A tyrosine on a helix, with leucine, isoleucine and valine nearby, marks the site considered here on bacterial holo-[acyl-carrier-protein] synthase. The binder is a 116-residue nanobody, numbered sequentially along its chain.

Target sequence: MLTENNLFIGTDIVEIERIKHSIHNYGVKFLEKIFTPIEIKYCYDKKNCYLHFAGRFAAKESIKKAIFSSKIINQIDFRSIEIVNDSHGVPVVRVNETLKIKNSQLSISHEKKYAVAFALLTI

Starting binder: QVQLQESGGGLVQPGGSLRLSCAASGDTSGIFLMGWYRQSPGKQRELVATILVPPGGDHVYSVKGRFTISRENAKNAWYLQMNSLKPEDTGVYYCHAPFLDGGGSWGQGTQVTVSS

Folding the sequences together gives this model.
């Protein structure tokens, strides 16, 4: 199956306290560099907002790693990868259609200190 | 539009404390982050402390060294508690509320002078 041979994975683990320190040290400059307005609104609406920012950061890093492993590009801006949740709370990846990504799957998990994300892309 | 007004500045001895207030008025529904900045003589404006604004309106605070930033939901008011003040803390202190779609509101500033 040719499409099965074009699977790429990415994973990332992020310390929540690192994200908290970045927000405290750089404020809105950090948030606007990394996250879209939709992502910022989603995360700050949550009870533990730093945990959700860390999850989104780990997710974006995971998607970047999967894209880089495919070698279609070697640099992508954080904000050009957008993570939104569907009506059932499932994270959905939005990227520029010129990247020729056929399908994407994303899972995000977290505990008190860390967030981890795993991305699977079909190109 | 959001208007911000700082108060509580003044002259204080080294080692003393001050509590700055930032009152927000107008349409505050879009405030997701509040920051305190200072501009010291001869320097650029710098971030001192910041805190995310949860939409539920609970009291929140964040400790950053000698300073604590906090929010009192019922009054749309933000505070900067500054302890163990040093001459290096002298400057004009501003509160700032960025908007999700860019830009933001600044207060007019309040002078803090730490001198013996």
């Amino acid at each position: 199956m040719l499409t099965e041979n074009n699977l790429f994975i990415g994973t990332d683990i992020v310390e929540i306290e690192r994200i908290k320190h970045s927000i405290h040290n750089y404020g809105v400059k950090f948030l606007e560099k990394i996250f879209t307005p939709i992502e910022i609104k989603y995360c700050y609406d949550k009870k533990n907002c730093y945990l959700h920012f860390a999850g989104r950061f780990a997710a974006k890093e995971s998607i970047k790693k999967a894209i880089f492993s495919s070698k279609i590009i070697n640099q992508i801006d954080f904000r050009s990868i957008e993570i939104v949740n569907d009506s059932h709370g499932v994270p959905v990846v939005r990227v520029n259609e010129t990247l020729k990504i056929k399908n994407s799957q994303l899972s995000i998990s977290h505990e008190k200190k860390y967030a981890v994300a795993f991305a699977l892309l079909t190109i | 539009q959001v208007q911000l007004q700082e108060s509580g500045g003044g002259l204080v001895q080294p080692g003393g404390s001050l509590r700055l207030s930032c009152a927000a008025s107008g349409d505050t529904s879009g405030i997701f982050l509040m920051g305190w900045y200072r501009q010291s003589p001869g320097k650029q404006r710098e971030l001192v402390a910041t805190i995310l604004v949860p939409p539920g309106g609970d009291h929140v605070y964040s400790v950053k060294g000698r300073f604590t930033i906090s929010r009192e939901n019922a009054k749309n008011a933000w505070y900067l508690q500054m302890n163990s003040l040093k001459p290096e803390d002298t400057g004009v202190y501003y509160c700032h509320a960025p908007f999700l779609d860019g830009g933001g509101s600044w207060g007019q500033g309040t002078q803090v002078t730490v001198s013996s």

All structures and outcomes described here come from a structural model and are plausible predictions, unverified by measurement. Each candidate is made from, and compared with, the best design so far, called the template. Mutations always refer to the binder.

The first candidate carries P98L in CDR3, where proline rests against target Val28. Against the template, the predicted binding advantage lies with the template. The model cannot place the variant reliably; leucine may be too bulky here, or the loop may need a rigidity that proline supplies.

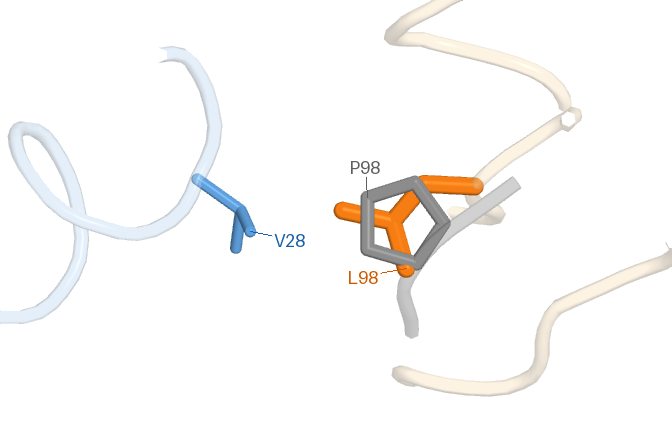
P98L beside target Val28, with the old side chain in gray, the new one in orange and target residues in blue. In every panel, a dashed line is a polar contact in that particular model; the text follows the consensus of the predictions, so the two can differ.

L52T/F99I replaces a CDR2 leucine lying against target Cys49, Tyr50 and Phe53, and a CDR3 phenylalanine that only grazes target Glu32. Assuming the binder acquires both, the complex is predicted to be far less stable. No dependable binding mode emerges. A short, polar threonine probably covers the hydrophobic patch poorly, although F99I may contribute.

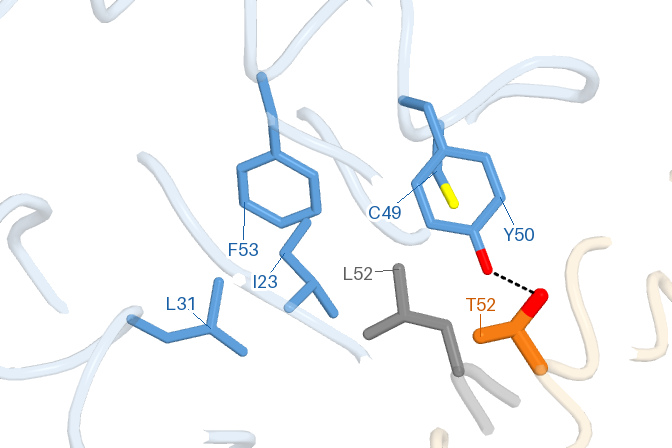
L52T with target Ile23, Leu31, Cys49, Tyr50 and Phe53.

L52R/V53Y changes the same leucine and the adjacent valine, which brushes target Tyr44. In comparison to the template, this binder shows a large loss of predicted affinity. Its placement is uncertain. A charge among nonpolar side chains is a likely cost, but it cannot be separated from the added bulk at position 53.

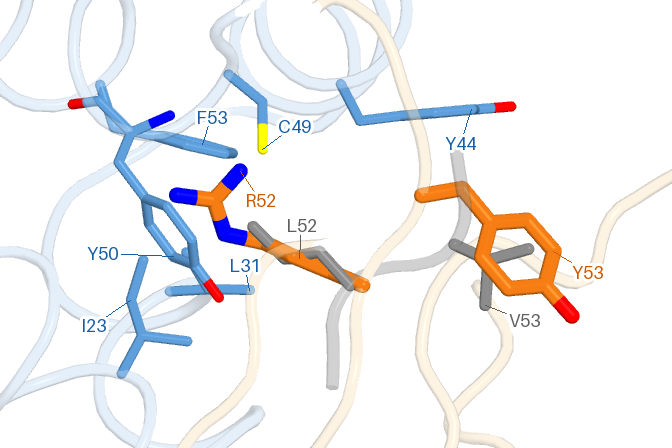
L52R/V53Y laid onto the template's pose, with target Ile23, Leu31, Tyr44, Cys49, Tyr50 and Phe53.

F32M removes a CDR1 ring that sits against target Leu31, Ile40 and Tyr44. Binding-wise, the variant is predicted to be impaired. The model settles on no clear arrangement. Methionine remains hydrophobic, but its flexible chain presumably fits these residues less well than a flat ring.

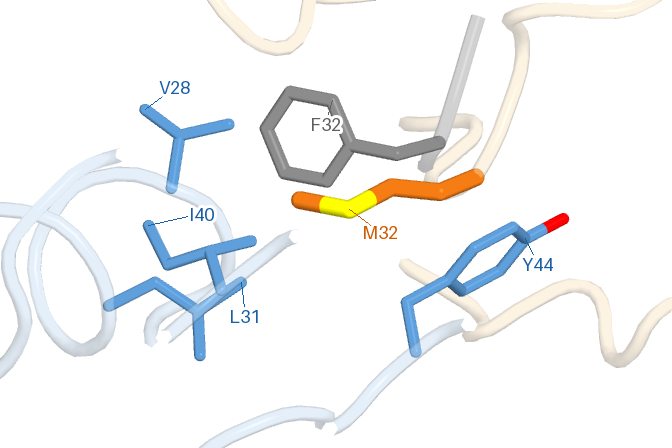
F32M with target Val28, Leu31, Ile40 and Tyr44.

F32H puts histidine in place of that phenylalanine, at the same hydrophobic cluster. Predicted binding favors the template by a wide margin. The variant has no reliable pose, which suggests that a smaller, more polar ring is a poor substitute here.

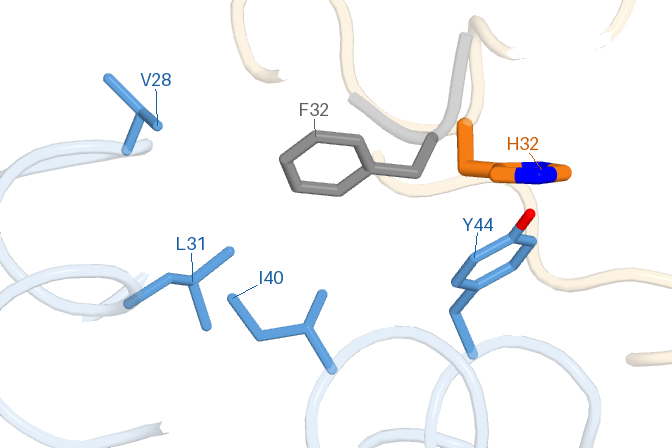
F32H laid onto the template's pose, with target Val28, Leu31, Ile40 and Tyr44.

L33V shortens the next CDR1 residue, which covers target Gly27 and Val28. With this mutation, the modelled complex is much less stable. Its geometry is unresolved, but valine plausibly lacks the reach to fill the space beside the target's glycine.

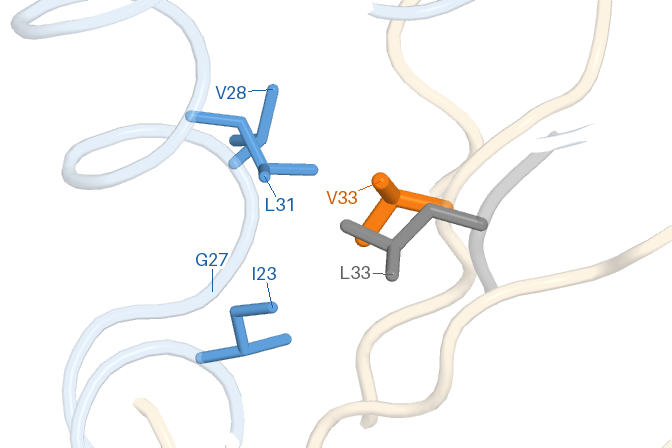
L33V with target Ile23, Gly27, Val28 and Leu31.

L33P exchanges the same leucine, over target Gly27 and Val28, for proline. Relative to the template, the binder suffers a large drop in computed affinity and cannot be positioned with confidence. Proline also has less reach, and it may distort the backbone next to the binder's Phe32.

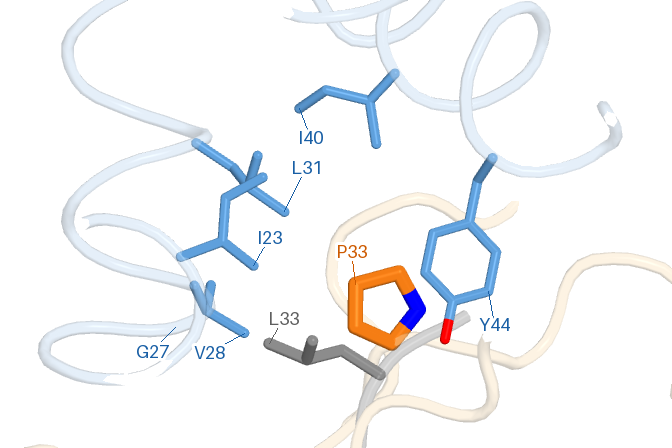
L33P with target Ile23, Gly27, Val28, Leu31, Ile40 and Tyr44.

L100N alters a CDR3 leucine in contact with target Ile40. In terms of predicted binding, the variant is severely impaired. No trustworthy pose results. Asparagine is close to leucine in size, so its polarity against a hydrocarbon surface is the likely problem.

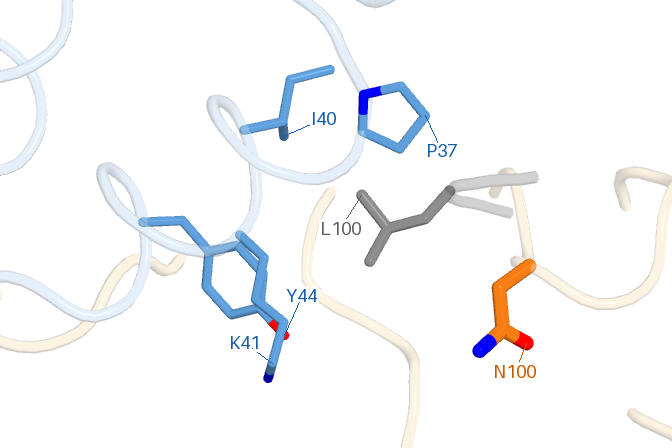
L100N laid onto the template's pose, with target Pro37, Ile40, Lys41 and Tyr44.

L52D, on its own, replaces the leucine facing target Cys49, Tyr50 and Phe53. Against the template, the variant is at a large predicted disadvantage, and its position is uncertain. Burying a carboxylate here would be costly. Together with the threonine and arginine candidates, this points to a need for a nonpolar side chain.

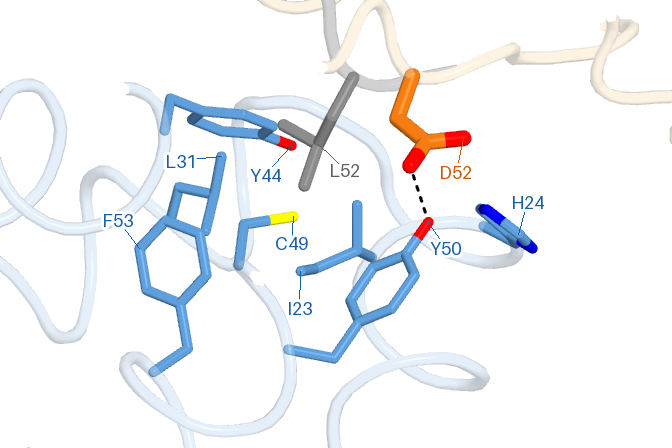
L52D with target Ile23, His24, Leu31, Tyr44, Cys49, Tyr50 and Phe53.

F99Y/G102R changes two CDR3 residues that each make only marginal contact with target Glu32. Assuming the binder gains both mutations, the complex is expected to be far less stable. The model finds no convincing pose, and the original light contacts do not explain so large an effect.

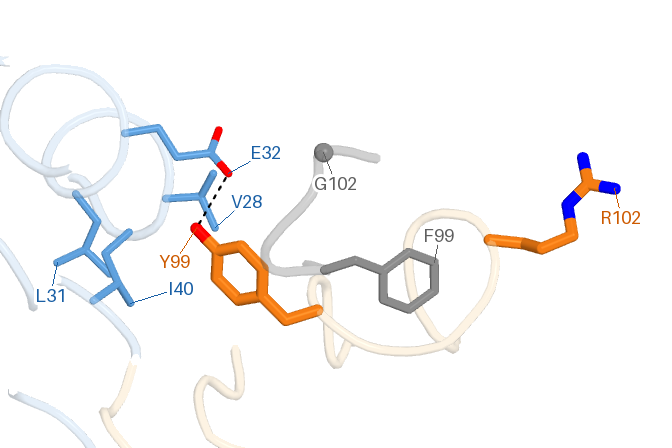
F99Y/G102R with target Val28, Leu31, Glu32 and Ile40.

G104H adds a side chain at a CDR3 position that has no consistent contact with the target. Compared with the template, this binder shows a large gain in predicted affinity and becomes the new template. His104 lies against target Val28. In CDR2, Pro54 meets target Tyr44, and Asp58 forms a salt bridge with target Lys20 and a hydrogen bond with target Tyr50, while Leu52 leaves target Cys49. The added ring probably extends the interface and helps seat the whole binder.

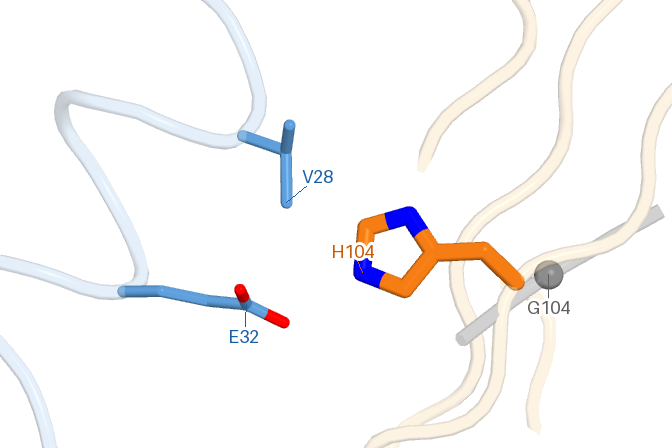
G104H with target Val28 and Glu32.

F32V, on the His104 template, shrinks a residue that now touches target Val28, Leu31, Glu32, Ile40 and Tyr44. Binding-wise, the prediction is for a heavily impaired variant. Valine reaches only Ile40. The binder's Ile31 and Val53 gain backbone hydrogen bonds to target Tyr44, and Pro55 replaces Pro54 against it, but Asp58 loses both its interactions. Valine seems too small to span the cluster.

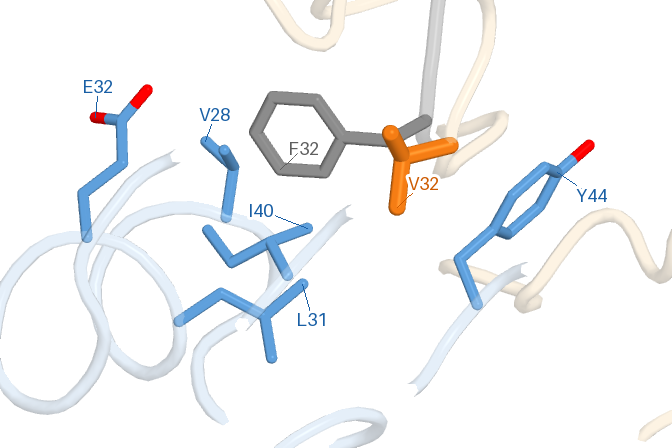
F32V with target Val28, Leu31, Glu32, Ile40 and Tyr44.

L100F/H104E replaces the leucine against target Ile40, Lys41 and Tyr44 and the histidine against target Val28. The predicted binding advantage goes to the template. Phe100 keeps the same partners, whereas Glu104 has no stable contact. The binder's Val53 and Pro55 engage target Tyr44, but the Pro54 contact with it and the Asp58 interactions disappear. Glutamate may suit a site near target Val28 and Glu32 poorly, though neither mutation is isolated.

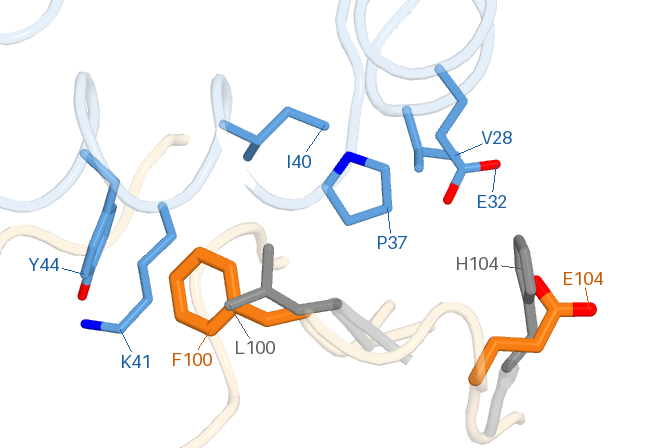
L100F/H104E with target Val28, Glu32, Pro37, Ile40, Lys41 and Tyr44.

G56Q changes a CDR2 glycine that skims target Lys46, Lys47, Cys49 and Tyr50. With glutamine here, the complex is predicted to be less stable. The new side chain finds no lasting partner. The binder's His104 gains a hydrogen bond to target Glu32, but Pro55 again displaces Pro54 on target Tyr44, and the Asp58 interactions are lost. The turn after two prolines may need glycine's backbone freedom.

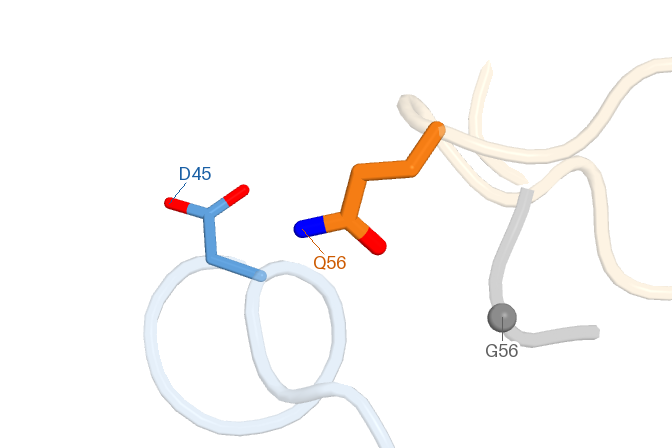
G56Q near target Asp45, with the old binder laid onto the new pose.

F32Y/P98A adds a hydroxyl to the ring in the cluster around target Leu31, Ile40 and Tyr44, and trims the proline on target Val28. In comparison to the template, the binder gains predicted affinity, and both mutations are carried forward. Tyr32 keeps those three ring contacts, leaves target Val28 and hydrogen-bonds to target Glu32, as does His104. Ala98 only grazes target Val28 and Glu32, while the binder's Val53 backbone and Pro55 engage target Tyr44. The hydroxyl plausibly adds a polar anchor and alanine may make room, but their contributions are not separated.

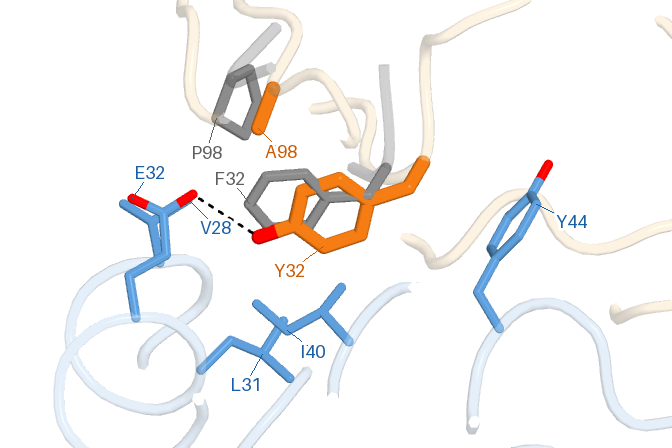
F32Y/P98A with target Val28, Leu31, Glu32, Ile40 and Tyr44.

P54K/F99L replaces a CDR2 proline against target Tyr44 and Cys49, and a phenylalanine that now has no regular target contact. Predicted binding is essentially unchanged, so the template stays. Lys54 retains both contacts and hydrogen-bonds to the backbone of target Tyr44 and Lys46; Leu99 stays clear of the target. The binder's Leu52 shifts from target Tyr50 to Tyr44, Pro55 leaves Tyr44, and Tyr32 loses its bond to target Glu32. Gains and losses appear to cancel.

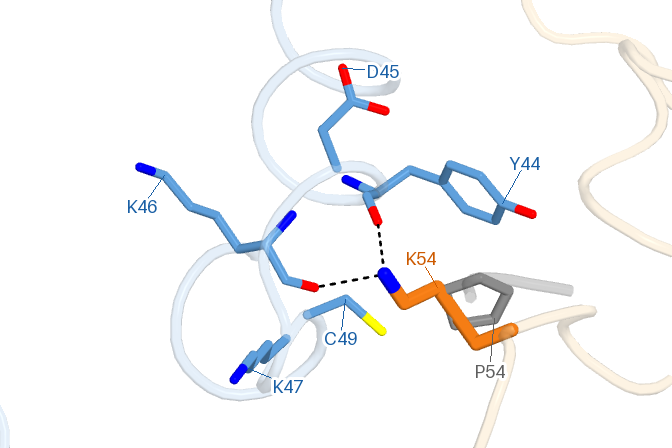
P54K with target Tyr44, Asp45, Lys46, Lys47 and Cys49.

P54K alone replaces the proline on target Tyr44 and Cys49 while keeping the binder's Phe99. Against the template, predicted binding is roughly a tie, and the mutation is not retained. Lysine makes the same backbone hydrogen bonds and touches Tyr44, but not Cys49. The binder's His96 gains contact with target Val28, and Pro55 leaves target Tyr44. The new bonds probably just offset lost packing and rigidity, and F99L appears to matter little alongside P54K.

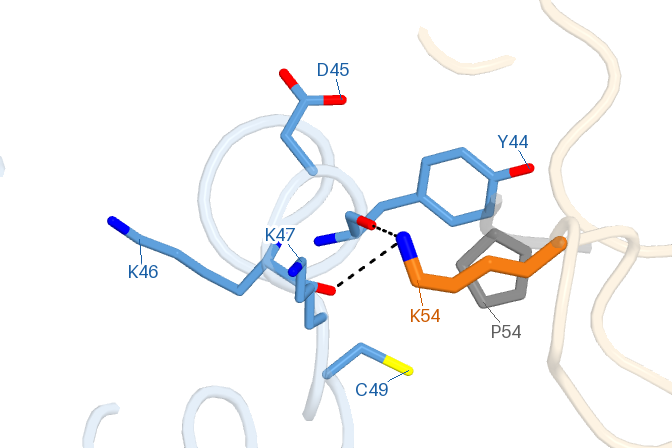
P54K as a single mutation, with target Tyr44, Asp45, Lys46, Lys47 and Cys49.

The best design overall is F32Y/P98A/G104H, which is predicted to bind far better than the starting binder and has a confidently modelled interface.

Final binder: QVQLQESGGGLVQPGGSLRLSCAASGDTSGIYLMGWYRQSPGKQRELVATILVPPGGDHVYSVKGRFTISRENAKNAWYLQMNSLKPEDTGVYYCHAAFLDGGHSWGQGTQVTVSS

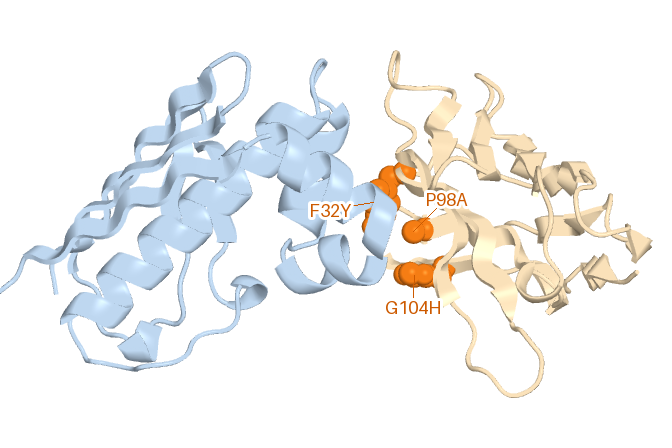
The whole final complex, with the target in pale blue, the binder in pale orange and the side chains that differ from the start as orange spheres.

The predictions favor a hydrophobic core with polar anchors at its edge. Binder position 32 needs a large aromatic ring against target Leu31, Ile40 and Tyr44; tyrosine, paired with Ala98, also reaches target Glu32. Leucine suits position 33 over target Gly27 and Val28, position 52 against target Ile23, Tyr50 and Phe53, and position 100 along target Ile40, Lys41 and Tyr44. Histidine at 104 gives the clearest single gain, and in the final design it covers target Val28 and bonds to Glu32. The binder's Val53 backbone, Pro54 and Pro55 gather around target Tyr44, and Asp58 pairs with target Lys20. The model disfavors smaller or nonaromatic residues at 32, shorter ones at 33, polar or charged ones at 52 and 100, leucine at 98 and glutamine at 56. Extra hydrogen bonds, such as those from lysine at 54, bring no predicted benefit when other contacts are given up for them.